The starting design is a 123-residue nanobody that sits against its target, a transcriptional regulator, using all three CDR loops and some framework.

Starting design: QWQLVESGGGLVQAGGSLRLSCTASGFTFEEYFMGWYRQTAGNEREWVAFITDLGLRFYADSVKGRFTISRDNAKNTVYLQMNSLKPEDTAVYYCAAIYYRRIGGRYEYETYWGQGTPVTVSS

Target: MKNDVPNRREAAGLSQGELAEEVGVTRQTINAIERERYDPSLELAFELADHFDCRIEDLFEPELDGNGSEP

Here is the predicted structure of the unmutated complex.
């Protein structure tokens, strides 16, 4: 899923490893989210949104095209 | 005057399908995040699926590819389509409505629970 994690992380001056430590996951997990290869769990999505002081919807974009082949 | 009414649970054989529904009343449904949780006997309640007010969907690894969450804002209803059911999916399934709000300079959330609907998958 598309997300603003890399932009917000870089704006905060954090490496992927530093963000990973702050939200209790591995650097590989943060990288997979940023590369859209892994969708976060509910708890991780809330922890990231809380870290960046925003809503989940501000951080993750809804996928209109994923299952949206309808008119 | 908040209300969450779950339905669609029951007994099904392994490999079968069920669709759970949760109808909400007493609030502006389209502004809420909706989720499904489940609890087996002797275990902690576990998250299953979650859908945001804008339709962003999240799934637990154990159900990914088999379960689909959806919402119909016109009917104030969230659904969980459960396919390829396994005996380990046997649980009480709870609907949750989640309101995300700012309190004291931080974002916090409030969760409202349904009463649960039992699902039994026999082998």
């Amino acid at each position: 899923m598309k997300n603003d994690v890399p932009n917000r992380r870089e704006a905060a001056g954090l490496s992927q490893g530093e963000l990973a430590e702050e939200v209790g996951v591995t650097r590989q997990t943060i990288n997979a989210i940023e590369r859209e290869r892994y969708d976060p769990s509910l708890e991780l999505a809330f922890e990231l949104a809380d870290h960046f002081d925003c809503r989940i919807e501000d951080l993750f974009e809804p996928e209109l095209d994923g299952n949206g082949s309808e008119p | 005057q908040w209300q969450l009414v779950e339905s669609g649970g029951g007994l099904v054989q392994a490999g079968g399908s069920l669709r759970l529904s949760c109808t909400a009343s007493g609030f502006t449904f389209e502004e809420y995040f909706m989720g499904w949780y489940r609890q087996t006997a002797g275990n902690e309640r576990e998250w299953v699926a979650f859908i945001t007010d804008l339709g962003l969907r999240f799934y637990a690894d154990s159900v990914k590819g088999r379960f689909t969450i959806s919402r119909d804002n016109a009917k104030n209803t969230v659904y969980l389509q459960m396919n390829s059911l396994k005996p380990e999916d046997t649980a009480v399934y709870y609907c949750a409505a989640i309101y995300y709000r700012r309190i004291g300079g931080r974002y916090e959330y409030e969760t409202y629970w349904g009463q649960g609907t039992p699902v039994t998958v026999s082998s």

Numbering is sequential along each chain, with no antibody scheme. Residues belong to the binder unless marked as the target's.

In CDR2, F50, L56 and F58 cover a largely nonpolar patch that includes target M1, L42, I56 and F60. F33, F50, Y100 and Y109 surround target F46, while R102 and R106 of CDR3 form salt bridges with target D53 and D50, respectively. All structures and outcomes here are computed, not measured, and real binding may differ.

## Trial 1: G105K, R106Y

Q: Weaker or stronger: the binder with G105K and R106Y?

A: Neither, by prediction, so the starting design stays. Tyrosine gives up the salt bridge to target D50, and K105 only grazes target D50 and D53. That bridge may be dispensable, or its loss offset elsewhere.

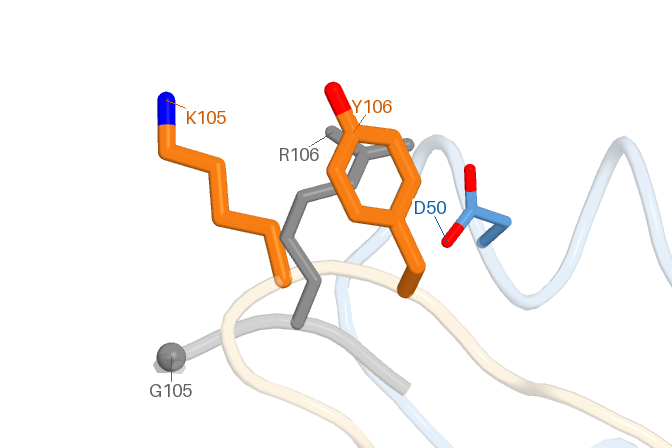
G105K and R106Y beside target D50, with old side chains gray, new ones orange and target residues blue. These views use one predicted model apiece and draw its polar contacts as dashes; only those that persist from model to model count as bonds in the text.

## Trial 2: L54N, L56W, F58V

Q: Do L54N, L56W and F58V leave binding better or worse than the starting design's?

A: Worse, as modelled, and they are dropped. No reliable pose emerges. All three original side chains pack against the target, so changing their polarity and size together may spoil the fit.

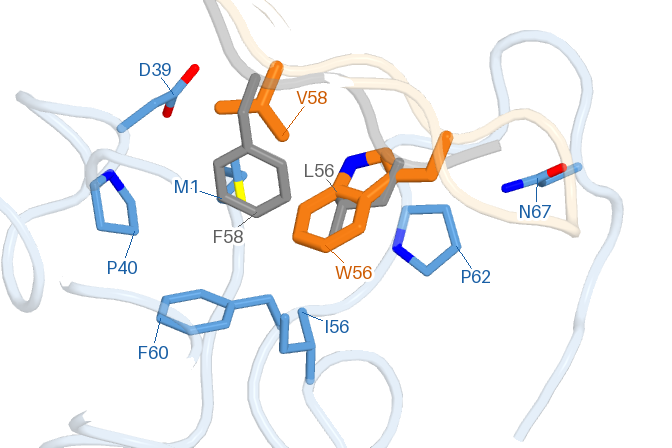
L56W and F58V with target M1, D39, P40, I56, F60 and P62.

## Trial 3: F58L

Q: Is binding enhanced by F58L?

A: Yes, predicted binding is enhanced, and F58L is kept. Leucine retains target M1 and P40 but trades target A45, I56 and F60 for target L42. Elsewhere, T52 meets target I56 and K64 hydrogen-bonds to the backbone of target D39. A smaller nonpolar side chain may let the binder settle better.

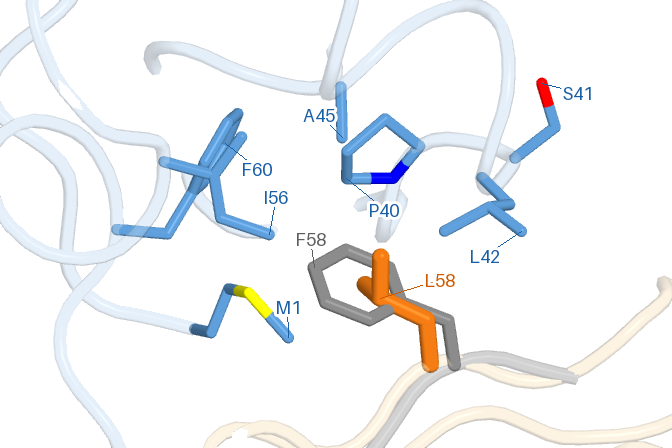
F58L among target M1, P40, L42, A45, I56 and F60.

## Trial 4: F33Y, G55Y

Q: What do F33Y and G55Y do to complex formation?

A: It is predicted to be favored, and both carry forward. Y33 still lies against target E57 and now hydrogen-bonds to it, a natural role for a hydroxyl beside a carboxylate. Y55 reaches target P71, where glycine offers no side chain. Either mutation could supply the gain.

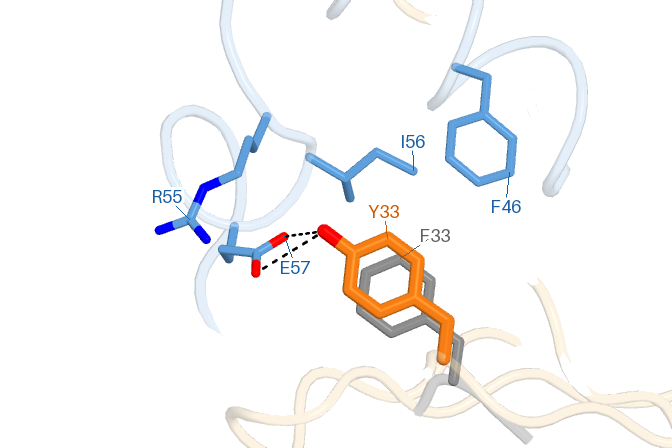
F33Y with target F46, R55, I56 and E57.

## Trial 5: T52H, Y55M, L56H

Q: For binding, is the T52H, Y55M, L56H variant an upgrade or a downgrade?

A: A large predicted downgrade, so it is discarded. Its placement is uncertain. L56 normally nestles among target M1, I56, F60 and P62, which probably suit polar histidine poorly, though the other mutations may contribute.

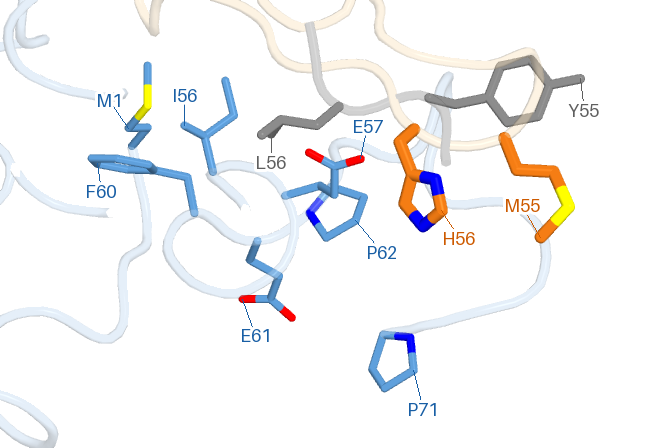
L56H and Y55M with target M1, I56, F60, P62 and P71.

## Trial 6: Y107R, Y109N

Q: The Y107R, Y109N variant and the best design so far bind about equally. True or false?

A: False; it is predicted to bind better, and both mutations stay. Position 107 leaves target C54 and R55 to lie on target F46 and take over the salt bridge to target D50 from R106. N109 largely withdraws from target F46. Arginine's long stem and charged tip plausibly suit a ring beside an acid, but neither mutation is tested alone.

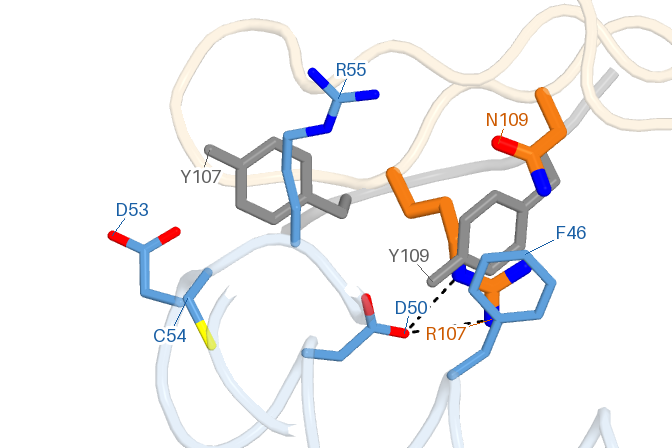
Y107R and Y109N with target F46, D50, C54 and R55.

## Trial 7: F50Y, R102I

Q: Weaker or stronger: the binder with F50Y and R102I?

A: Far weaker in the prediction, and neither is kept. Without a dependable pose, the reasons are tentative. F50Y brings a hydroxyl toward nonpolar target L42, F46 and I56, while isoleucine cannot reproduce R102's salt bridges to target D50 and D53.

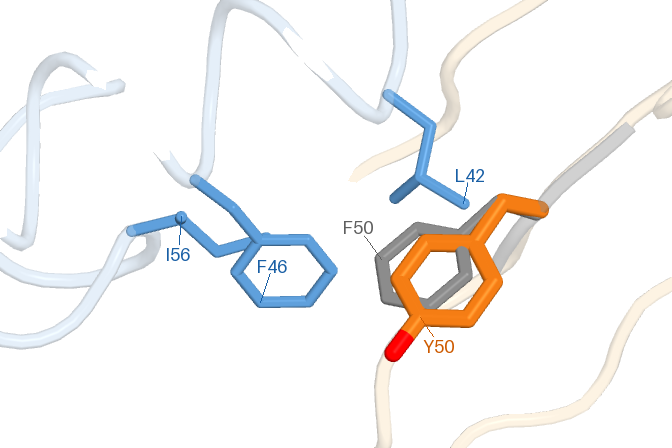
F50Y with target L42, F46 and I56.

## Trial 8: Y33E, R102H, R107H

Q: Do Y33E, R102H and R107H leave binding better or worse than in the best design so far?

A: Much worse, as computed, so they are dropped. E33 replaces hydrogen bonds to target R55 and E57 with a negative charge near target E57. The histidines make hydrogen bonds, but the arginines' salt bridges to target D50 and D53 disappear. Both effects probably hurt on this acidic surface.

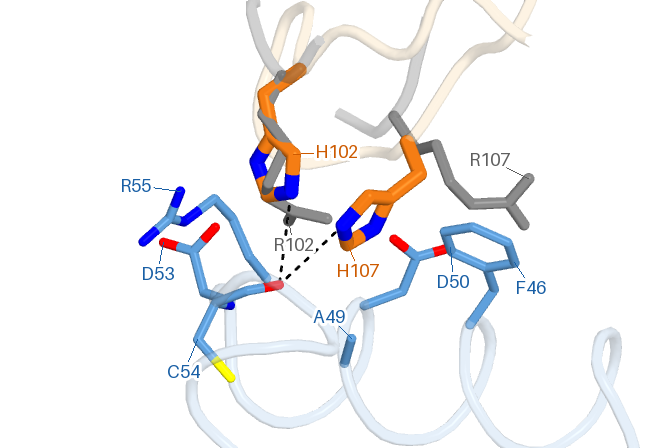
R102H and R107H with target F46, D50, D53 and C54.

## Trial 9: Y55K, L58F, Y100M

Q: Is binding enhanced by Y55K, L58F and Y100M?

A: No, expected binding is greatly diminished, and none is kept. K55 exchanges packing on target E70 and P71 for a salt bridge to target D65. M100 keeps target F46 but loses target C54 and R55. F58 regains target A45, I56 and F60, yet reverses an earlier improvement, making it a likely contributor.

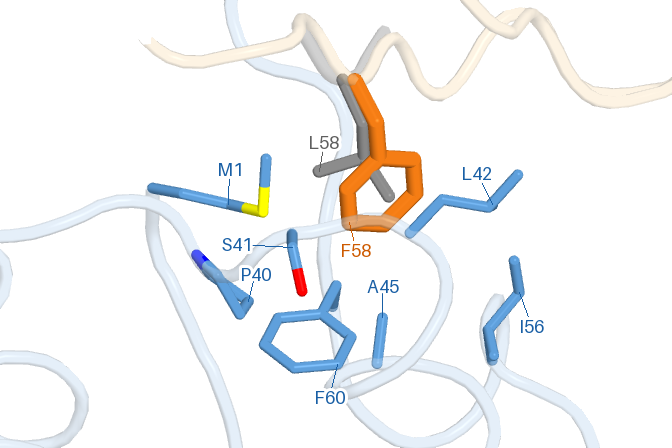
L58F with target M1, P40, L42, A45, I56 and F60.

## Trial 10: Y33E, T52N, R107M

Q: How do Y33E, T52N and R107M affect complex formation?

A: It is predicted to be strongly disfavored, and the variant is set aside. E33 again faces the like charge of target E57, N52 loosens contact with target I56 and E57, and M107 loses the salt bridge to target D50. Poorer charge matching is a plausible cause.

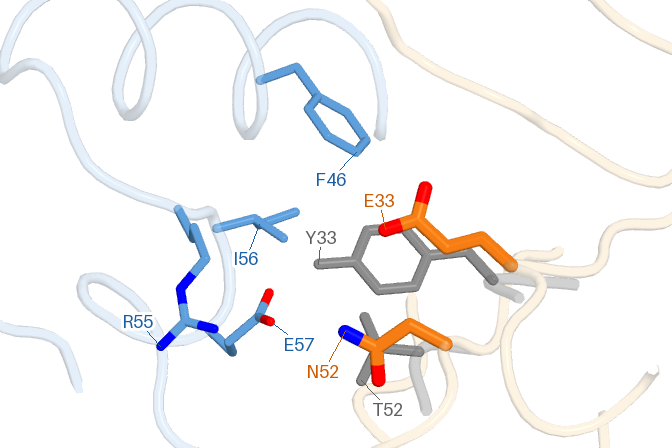
Y33E and T52N with target F46, R55, I56 and E57.

## Trial 11: T52F, L56F, R102N

Q: Is the T52F, L56F, R102N variant an upgrade or a downgrade?

A: A steep downgrade in predicted binding, so it is dropped. No trustworthy pose shows why. Two added rings may crowd the area around target I56, and neutral asparagine cannot form salt bridges with target D50 and D53.

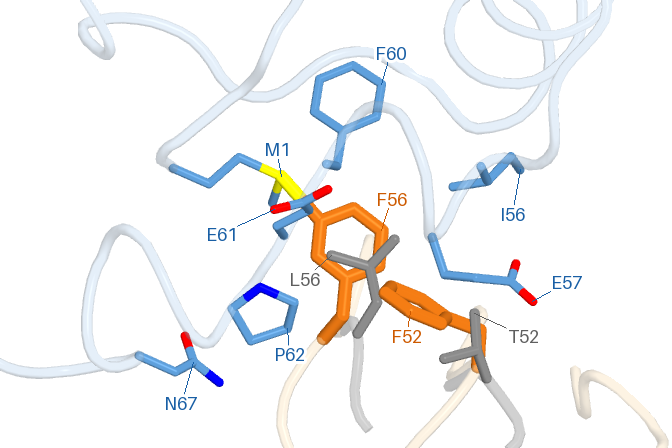
L56F and T52F with target M1, I56, E57, F60 and P62.

## Trial 12: D53S

Q: The D53S variant and the best design so far bind about equally. True or false?

A: True, as modelled, so the binder keeps D53. Serine removes a negative charge near target E57 but makes little contact, and D61 loses its packing on target Y38. The apparent repulsion seems to cost little.

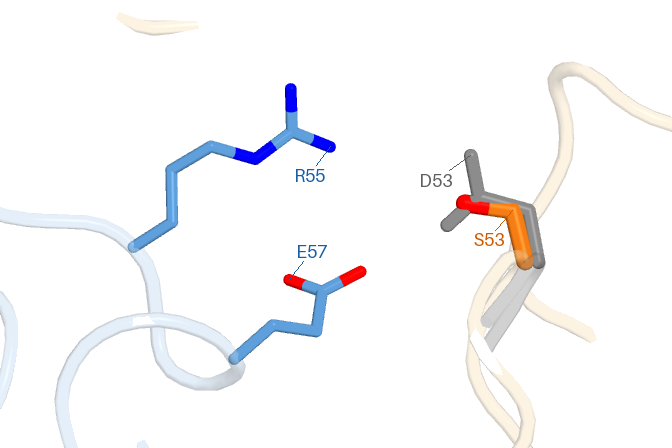
Binder D53S beside target R55 and E57.

## Trial 13: R57K

Q: Weaker or stronger: the binder with R57K?

A: Neither, by prediction, and R57 remains. Arginine only brushes target M1, whereas lysine forms a salt bridge with target E70. That residue lies near the chain's end, where flexibility may make a bridge worth little.

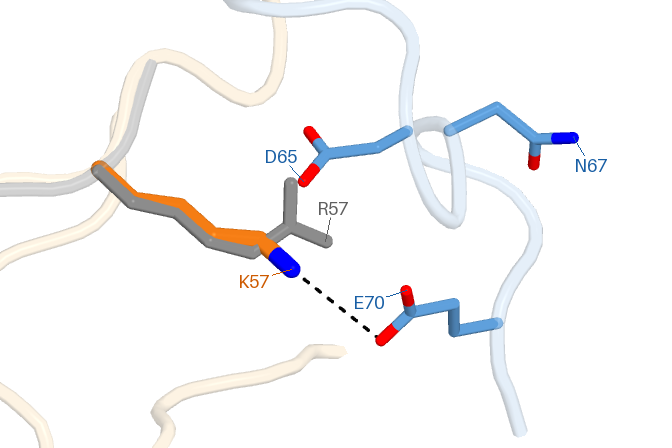
R57K with target D65, N67 and E70.

## Trial 14: R57K, Y100V

Q: Do R57K and Y100V leave binding better or worse?

A: Neither; computed binding is about equal, and the pair is not adopted. K57 now merely skims target M1. V100 keeps target F46 but gives up tyrosine's packing on target R55 and hydrogen bond to the target C54 backbone. R102 picks up that bond, perhaps compensating.

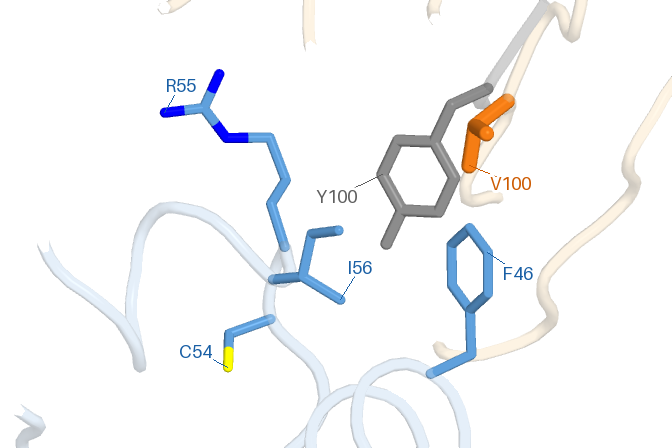
Y100V with target F46, C54, R55 and I56.

## Trial 15: Y33V, L58V, G105R

Q: Is binding enhanced by Y33V, L58V and G105R?

A: No, predicted binding falls sharply, and all are discarded. The binder cannot be placed reliably. V33 lacks the hydroxyl for bonding to target R55 and E57, and V58 may be too short to span target M1, P40 and L42. Replacing G105, which hardly contacts the target, could also stiffen CDR3.

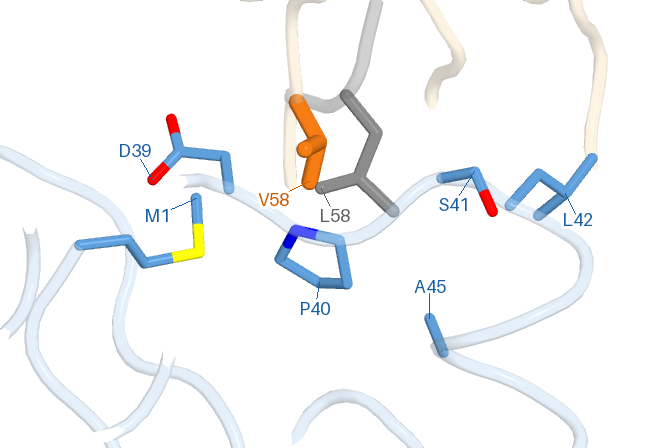
L58V with target M1, P40, L42 and A45.

## Trial 16: Y32E, R57K, Y100V

Q: What do Y32E, R57K and Y100V do to complex formation?

A: It is predicted to be favored, and all three carry forward. K57 pairs with target E70, V100 rests on target F46, and R102 loses target D53. Only Y32E separates this variant from trial 14, so it appears to tip the balance. Neither Y32 nor E32 steadily touches the target, so the contacts leave the gain unexplained.

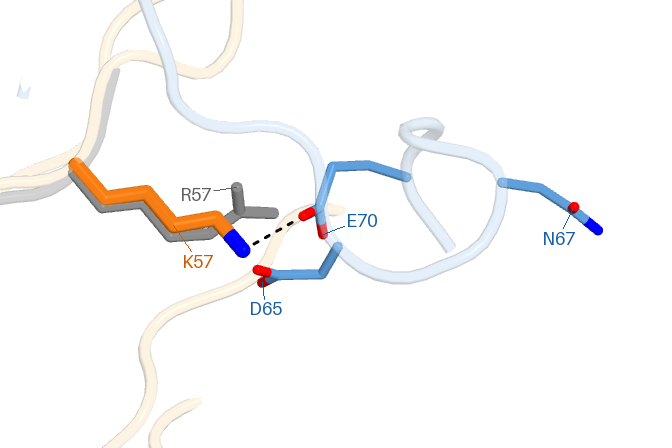
R57K with target D65, N67 and E70.

## Trial 17: R107S

Q: For binding, is R107S an upgrade or a downgrade?

A: A predicted downgrade, so R107 stays. Serine still touches target F46 and hydrogen-bonds to target D50, but the salt bridge is gone. The decline comes despite R102 regaining target D53, which suggests that arginine's charge and reach matter at 107.

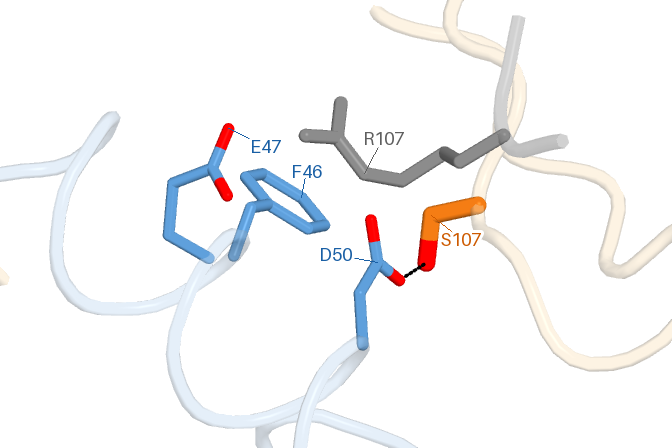
R107S with target F46, E47 and D50.

## What this target wants

The best design overall comes from trial 16 and carries Y32E, F33Y, G55Y, R57K, F58L, Y100V, Y107R and Y109N. It is predicted to bind far better than the start, with moderate confidence in its interface.

Final design: QWQLVESGGGLVQAGGSLRLSCTASGFTFEEEYMGWYRQTAGNEREWVAFITDLYLKLYADSVKGRFTISRDNAKNTVYLQMNSLKPEDTAVYYCAAIYVRRIGGRRENETYWGQGTPVTVSS

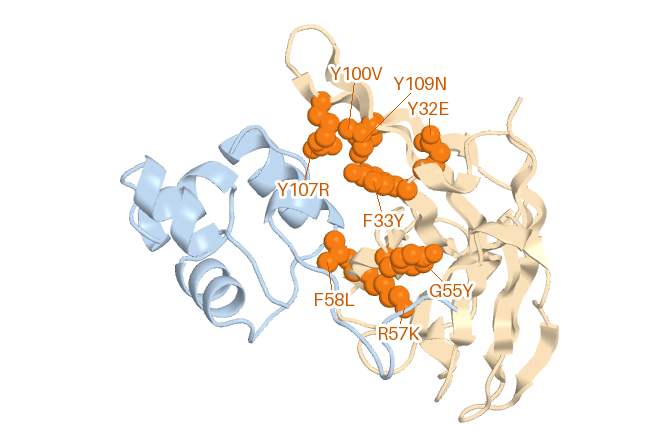
The final complex, with the target pale blue, the binder pale orange and side chains that differ from the start as orange spheres.

The predictions favor a nonpolar core of W47, F50, L56 and L58 over target M1, P40, L42, F46, I56 and F60. Leucine beats phenylalanine at 58, and either valine or tyrosine at 100 can cover target F46.

Around that core, they favor arginine at 107 for target D50, with R102 alongside. Tyrosines at 33, bonding to target E57, and 55, against the target's tail, help as a pair. E32 helps in the company of K57 and V100, without steady contact.

They disfavor variants that put an acid at 33, replace R102 or R107, shrink 58 to valine, or put a ring at 56. Apart from R107S, these warnings rest on combined mutations, so individual blame is uncertain.